The chemical problem at this site is its mixed character: strands and loops put hydrophobic side chains, positive charges and exposed backbone close together, and a helical binder has to accommodate them all. The target was an olive (Olea europaea subsp. europaea) protein containing the first OB fold domain of the replication protein A 70 kDa DNA-binding subunit B/D. Every structure and binding outcome here came from prediction, and none from measurement.

Target sequence: MAAPHKFILQISASKTNWSVKVIVVRKQFPKTARNSNSRYQNLTLMDLERKEITATMYDANITALNNQFELGKTNIVSNATVKDFKSEFRSFPEQKMWNVTGRTNVEELNEDNLNVMFSKFELTAFK

Starting 72-residue minibinder: MSEEERKRYEAELRELKRKLQELMKDYEREMEEYKKRGELTKEVREELEREYEEKEEKIEDMIAEVIGKLMQ

Here is the predicted structure of the unmutated complex.
Amino acid sequence: MAAPHKFILQISASKTNWSVKVIVVRKQFPKTARNSNSRYQNLTLMDLERKEITATMYDANITALNNQFELGKTNIVSNATVKDFKSEFRSFPEQKMWNVTGRTNVEELNEDNLNVMFSKFELTAFK
Amino acid sequence: MSEEERKRYEAELRELKRKLQELMKDYEREMEEYKKRGELTKEVREELEREYEEKEEKIEDMIAEVIGKLMQ
């Protein structure tokens, strides 16, 4: 059985086999990278401790995960690649981000236990 | 917060999400039109992205505020 879900601040680049319950609080439009034809899409995810992290999807993953990552939806995100922000984009030292890769699992939640706050928001917004 | 307040924020969130979806459709339509005409140069693409990023960010900031209220 899977280990207990963690919180964003517990996740480091060396950690494996982790999962975090998150809600999508921002979903930017897809953009083209300045120096290539690669496309990317940034999300802001928030955990139950109200900590936020930027998650980036690239290329085919943008389309593949479009329905899972919608504003106000709650998901379990597992094993995204943890990166430091580039120094020129950082708001503070040690600020991290997540890259969504082919190893990342994203599972939509409809639970009503520890997600009561998120579930109230999600249920109300769609009814 | 009161039930009336919560319902007002929920209605505002739905309207903001609708506006964001409309903006996204406008963005995709313009991008596709330039592409069909063979006019989607790097410069045109970057200008469209900048224009829509400004509009998107305003709506996204309002959404973030409303979500924050609803989760208190």

The binder's first helix lay against the target's Phe29, while its second ran from the Thr32 loop past Arg26 and Val25 to Met46. Each step altered the baseline, the best design so far, and was compared with it. Changes always refer to binder residues.

The first step was Glu49Gln + Glu60Asn, both in the second helix. Glu49 had hydrogen-bonded to the target's Thr32, and Glu60 had rested against its Arg26. The predicted effect was strongly positive, and this became the baseline. Gln49 kept a bond to the Thr32 backbone and packed against the target's Lys31, while Asn60 bonded to the backbone of its Lys27. Binder Lys17 and Glu56 gained salt bridges, and binder Leu70 a backbone hydrogen bond. Amides can both donate and accept hydrogen bonds, which may suit exposed backbone, though neither change was tested alone.

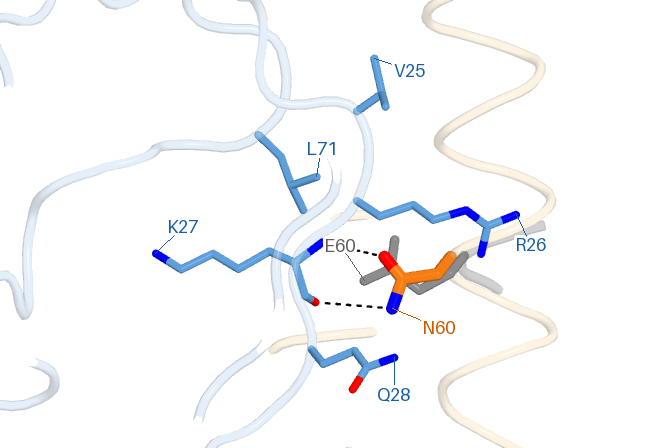
Glu60Asn near target Arg26, Lys27 and Gln28, with the old side chain gray, the new one orange and target residues blue. Throughout, dashed lines are the polar contacts of just the one model drawn; the text follows the consensus of the predictions, so the two can differ.

Next came Met24Glu + Ile67Val. Met24, in the first helix, had touched the target's Phe29, and Ile67, in the second, its Val25 and Gly72. Predicted affinity was lower. Glu24 still reached the ring, but Val67 had no stable contact. A shorter side chain at 67, or a charge beside Phe29, could have weakened the hydrophobic packing.

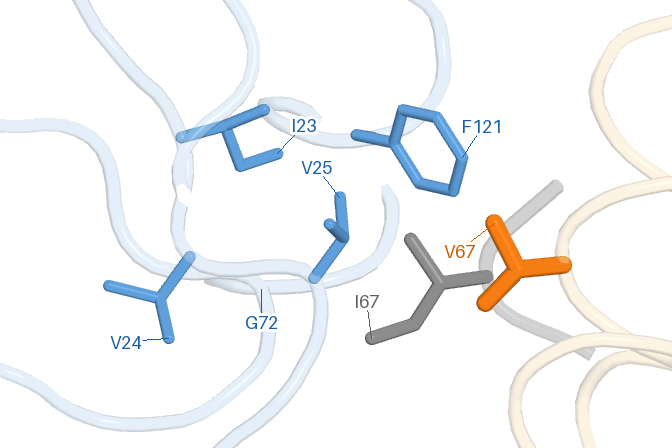
Ile67Val with target Ile23, Val25 and Gly72.

Arg45Lys + Gln49Glu altered the residues facing the target's Lys31 and Thr32, where Arg45 had leaned on the threonine and Gln49 had bonded to its backbone. The pair was predicted to be deleterious. Both replacements only grazed Thr32, and binder Glu56 lost its salt bridge to Lys31. Putting an acid back near that lysine apparently did not compensate for the lost packing and hydrogen bond.

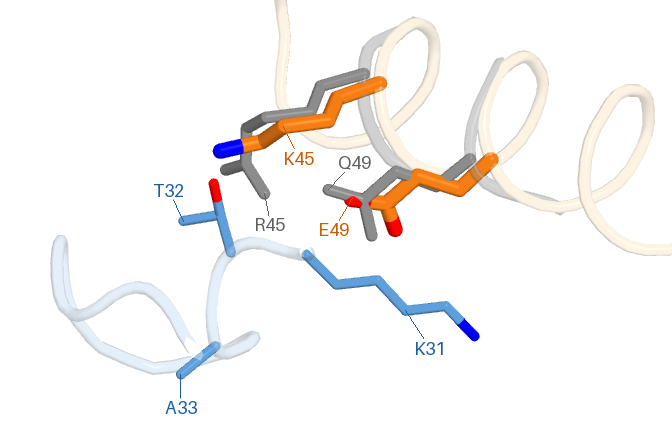
Gln49Glu and Arg45Lys beside target Lys31, Thr32 and Ala33.

Lys17Leu + Arg45Lys paired the same change opposite target Thr32 with one in the first helix. Lys17 had formed a salt bridge with the target's Glu70 and both packed against its Leu71 and bonded to that residue's backbone. The predicted effect was strongly negative. No reliable binding arrangement emerged, so the contacts offered no explanation, although leucine can make neither of the lysine's polar interactions.

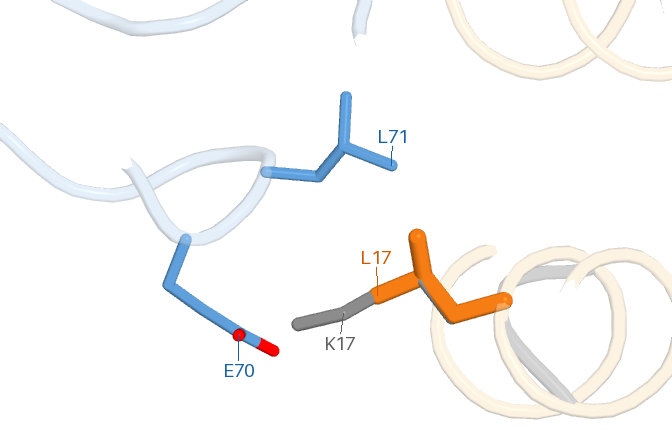
Lys17Leu near target Glu70 and Leu71, with the variant laid onto the earlier design's pose.

In Asn60Gln + Gln72Tyr, the old residues were the asparagine bonded to the target's Lys27 backbone and the terminal glutamine, which brushed its Asn115. Predicted affinity fell. Gln60 kept the bond and Tyr72 remained peripheral. Binder Glu56 lost its salt bridge to target Lys31, but the contacts at the changed positions did not explain the result.

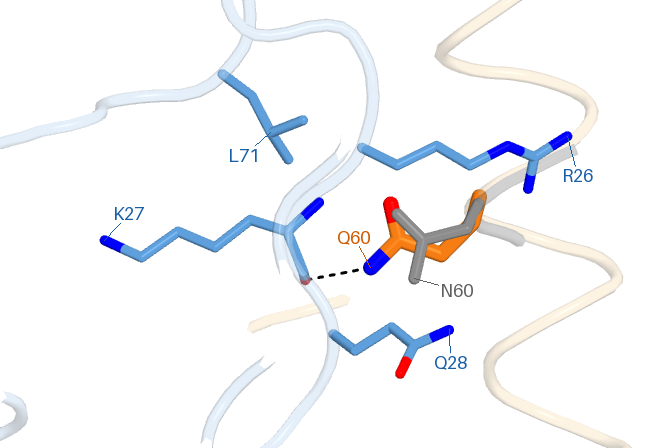
Asn60Gln with target Arg26, Lys27 and Gln28.

Glu46Asp + Leu70Phe acted near opposite ends of the second helix. Glu46 had scarcely met the target's Arg34, whereas Leu70 had packed against its Leu114 and made a backbone hydrogen bond with its Asn115. This was predicted to be strongly deleterious. Asp46 stayed marginal and Phe70 still touched Leu114, but the Asn115 bond vanished, as did binder Asn60's hydrogen bond and Lys17's salt bridge. The bulkier ring may have disturbed how the helix sat.

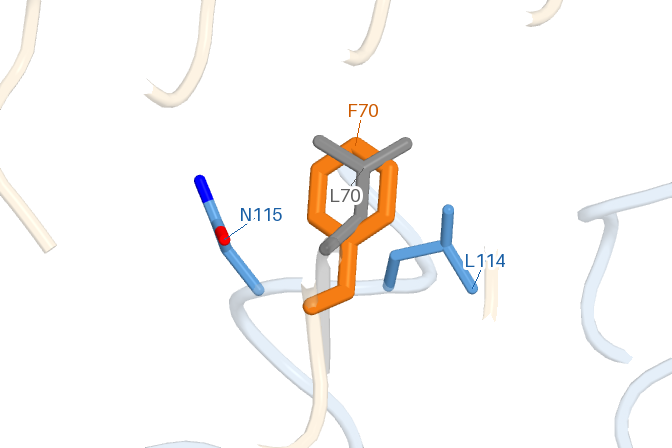
Leu70Phe beside target Leu114 and Asn115.

Arg6Ser + Lys17Ser shortened Arg6, which had skimmed the target's Asn113 and Asn115, and the lysine that engaged its Glu70 and Leu71. Predicted affinity was much lower. Ser6 gained a hydrogen bond to Asn115, but Ser17 hardly reached Leu71. Together with the leucine result, this suggested that position 17 needed both length and a polar tip.

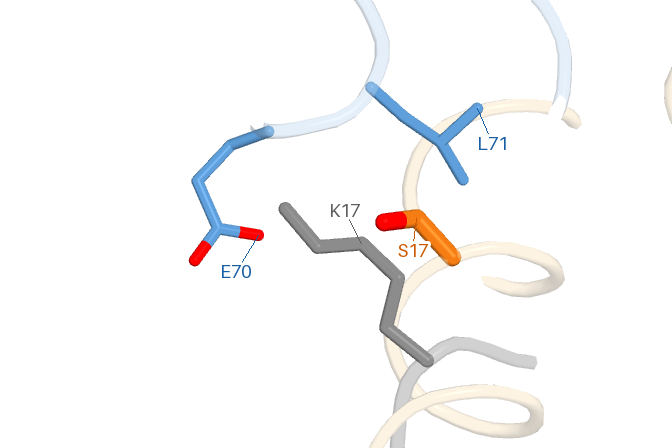
Lys17Ser with target Glu70 and Leu71.

Met24Leu + Arg45His replaced the residues lying on the target's Phe29 and Thr32, respectively. Here the predicted effect was negative. Leu24 maintained contact with the ring, His45 largely lost the threonine, and the salt bridges from binder Lys17 and Glu56 disappeared. Histidine's shorter reach was one possible cause.

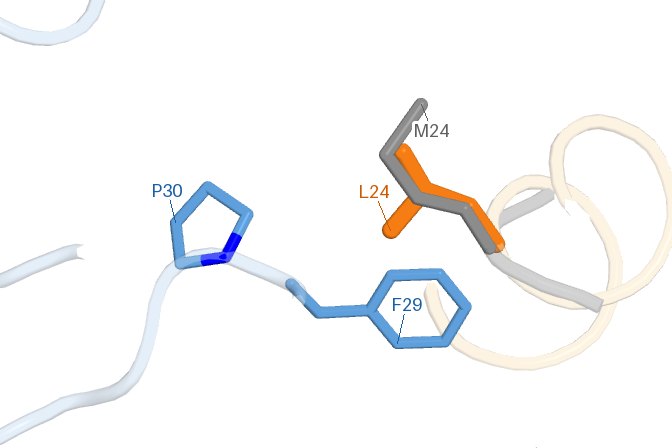
Met24Leu against target Phe29 and Pro30.

Arg45Leu + Met71Leu again changed the arginine on target Thr32, along with a methionine near the binder's end. Met71 had packed among the target's Ile23, Met46, Leu114 and Phe118, and its backbone had bonded to target Arg50. The combination was predicted to be deleterious. Leu45 still touched Thr32, but the new Leu71 retained only Phe118. The branched leucine perhaps fitted that patch less readily than flexible methionine, or arginine offered something beyond packing.

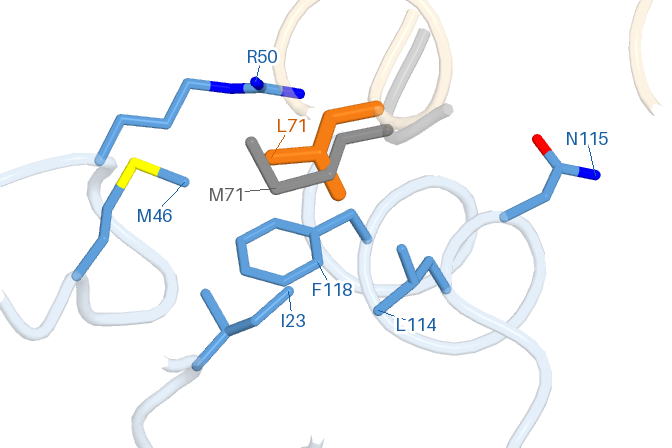
Met71Leu with target Ile23, Met46, Leu114 and Phe118.

Glu57Gly + Met71Leu combined the same change at the hydrophobic patch with removal of a mid-helix glutamate that had formed a salt bridge with the target's Arg26. Predicted affinity was higher, and both changes entered the baseline. Gly57 made no lasting contact, and binder Leu71 now packed against target Ile23. Binder Ala64 settled onto the target's Val25 and Arg26, and Asn60 onto Arg26, suggesting that removing the side chain let the helix sit closer. Leucine at 71 had now appeared in both a loss and a gain, so its own contribution was unclear. Binder Lys17 lost its salt bridge here too, showing that the bridge was dispensable in this model.

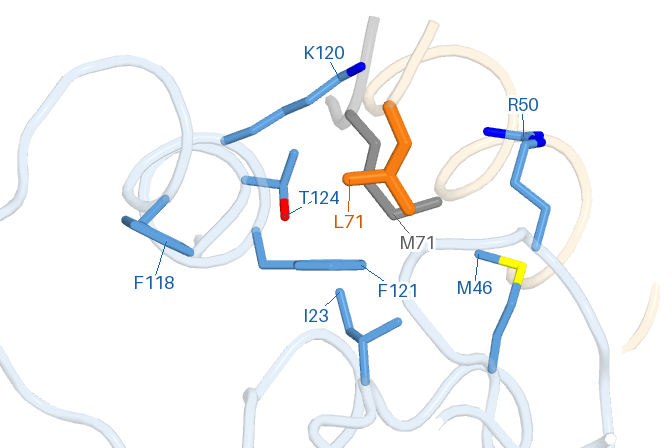
Met71Leu with target Ile23, Met46, Phe118 and Phe121.

Lys7Arg + Tyr52Ala changed a first-helix lysine with no regular target contact and a second-helix tyrosine that had packed against the target's Phe29. The predicted effect was large and negative. Arg7 remained uninvolved, Ala52 barely reached the ring, and binder Tyr27 lost its contact with it as well. Removing the aromatic side chain probably opened one wall of the pocket around Phe29.

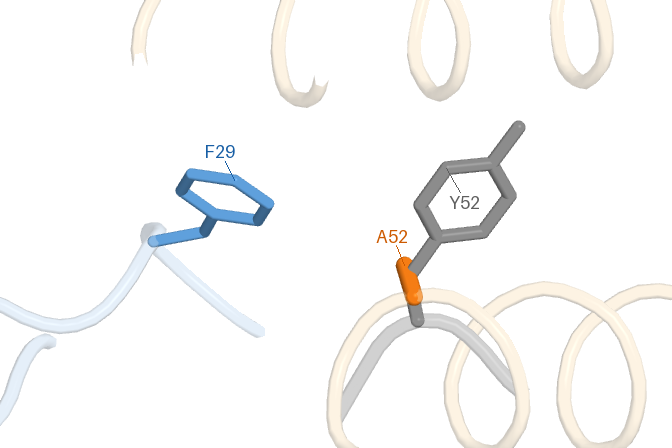
Tyr52Ala beside target Phe29.

Leu20Ala + Glu56Asn altered both helices. Leu20 had touched the target's Phe29; Glu56 had packed against its Gln28 and Phe29, bonded to the Phe29 backbone and formed a salt bridge with its Lys31. Predicted affinity dropped sharply. Ala20 left the ring, while Asn56 still touched it but bonded to the target's Lys27 backbone instead, without the salt bridge. Binder Ala64 and Leu71 also lost their packing. Lost hydrophobic bulk and lost charge were both plausible causes.

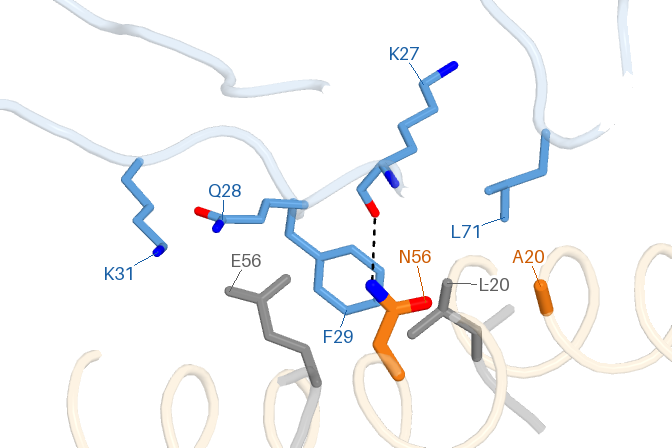
Glu56Asn and Leu20Ala with target Lys27, Phe29, Lys31 and Leu71.

Met31Leu + Glu56Asn joined the same change opposite the target's Phe29 loop to one at a first-helix methionine with no steady target contact. This was predicted to be highly deleterious. Leu31 stayed off the interface. Asn56 preserved the Phe29 backbone bond but lost target Gln28 and Lys31, and although binder Glu53 took over the salt bridge, Leu20 and Ala64 lost packing. The shorter, neutral residue at 56 was the likelier cause.

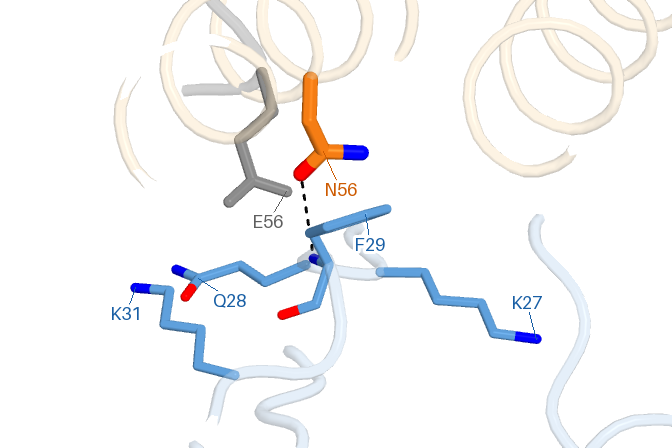
Glu56Asn with target Gln28, Phe29 and Lys31.

With Tyr52Ala + Glu56Asn, the tyrosine against target Phe29 and the glutamate bonded to its backbone were replaced together. Predicted affinity was far lower. The complex could not be modelled with confidence, leaving no contacts to interpret, though the binder had given up both aromatic bulk and charge facing the same loop.

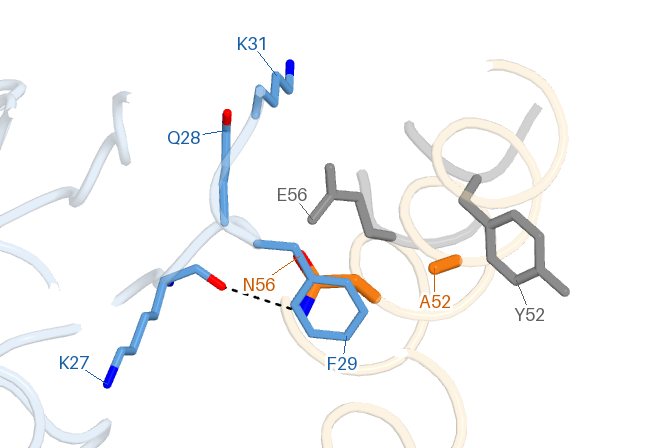
Glu56Asn and Tyr52Ala near target Gln28, Phe29 and Lys31.

Tyr27Leu + Tyr52Ala replaced a tyrosine on each helix, both of which had touched the target's Phe29. The predicted effect was markedly negative. Leu27 made no stable contact and Ala52 only a glancing one, while binder Gln49 lost its hold on target Lys31 and Thr32. A less enclosed ring may have loosened the whole loop.

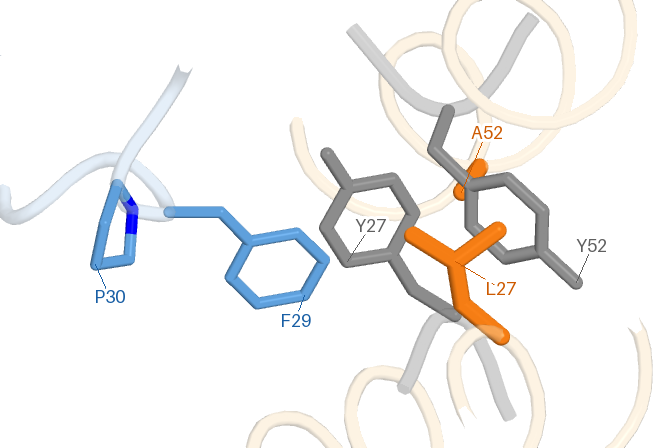
Tyr27Leu and Tyr52Ala around target Phe29 and Pro30.

Glu56Asn + Gly68Ala changed the glutamate engaging the target's Phe29 loop and a second-helix glycine whose backbone had bonded to its Arg50. The pair was predicted to be strongly deleterious. The binder shifted, Ala68 made no persistent contact, and binder Ala64 and Leu71 lost their packing. Asn56 kept the Phe29 contacts but again lacked the salt bridge. The added methyl may have crowded a close approach, but Glu56Asn had fared badly with every partner.

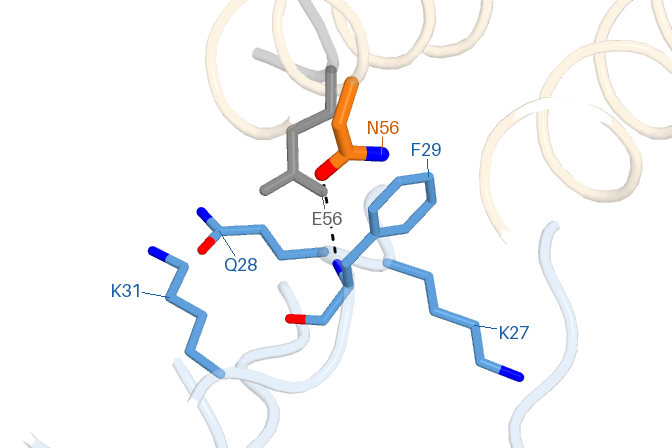
Glu56Asn beside target Lys27, Gln28, Phe29 and Lys31.

Lys7Arg + Tyr27Leu brought together changes at the non-contacting lysine and the first-helix tyrosine on target Phe29. This was predicted to be neutral, and the baseline stayed. Arg7 again made no steady contact, and Leu27 only brushed the ring. Tyr27 thus seemed expendable, which pointed to Tyr52Ala as the main cause of the losses when it accompanied either change.

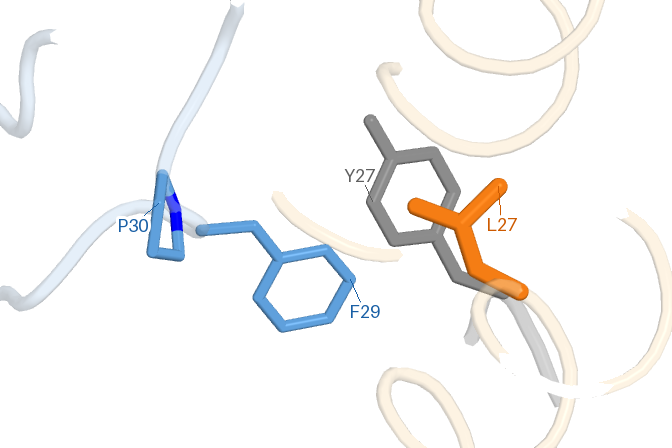
Tyr27Leu beside target Phe29 and Pro30.

Tyr27Leu + Ile67Val reduced the tyrosine on target Phe29 and the isoleucine on target Val25. Predicted affinity was much lower. Both replacements made only faint contact, the binder shifted, and its Glu56 salt bridge, Asn60 hydrogen bond and Ala64 packing on Val25 were lost. Since Tyr27Leu had been tolerated in the previous step, the shorter valine was the stronger suspect.

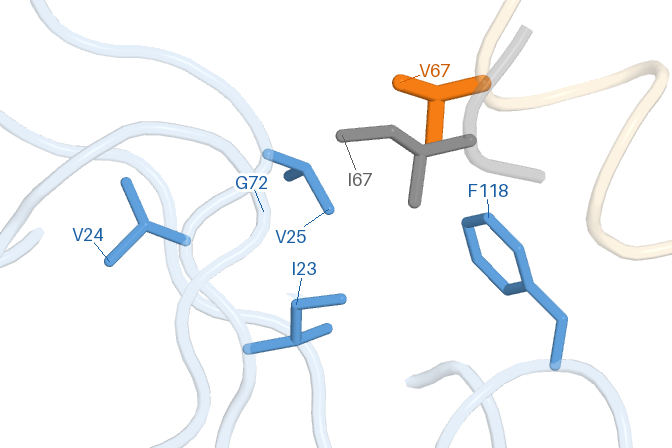
Ile67Val with target Ile23, Val25 and Phe118.

The best design overall carried Glu49Gln + Glu57Gly + Glu60Asn + Met71Leu. Its interface was modelled with confidence, and its predicted affinity was far higher than that of the starting binder.

Final sequence: MSEEERKRYEAELRELKRKLQELMKDYEREMEEYKKRGELTKEVREELQREYEEKEGKINDMIAEVIGKLLQ

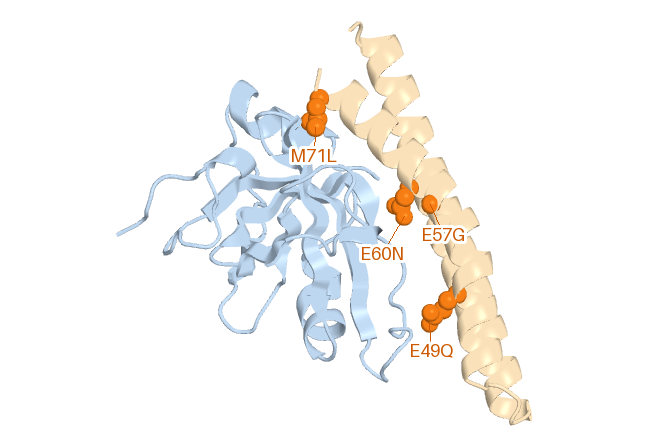
The whole final complex, with the target pale blue, the binder pale orange and side chains that differ from the start as orange spheres.

For this target, the predictions favored enclosing Phe29 with a large aromatic residue at binder position 52, supported by hydrophobic residues at 20, 23 and 24; position 27 was more forgiving. The surrounding target loop and strand were best served by a long acid at binder position 56, amides at 49 and 60 for backbone hydrogen bonds, and arginine at 45. Binder Lys17 suited the target's Leu71, and binder Asp61 paired with its Arg26. Along the strands, the models favored small binder residues at 57, 64 and 68, isoleucine at 67 against target Val25, and leucine at 70, with leucine or methionine workable at 71.

The predictions argued most consistently against shortening binder positions 52 and 67, putting asparagine at 56, or replacing Lys17 or Arg45. Because changes always came in pairs, these preferences remained inferences, firmest where the same change gave a similar result with different partners.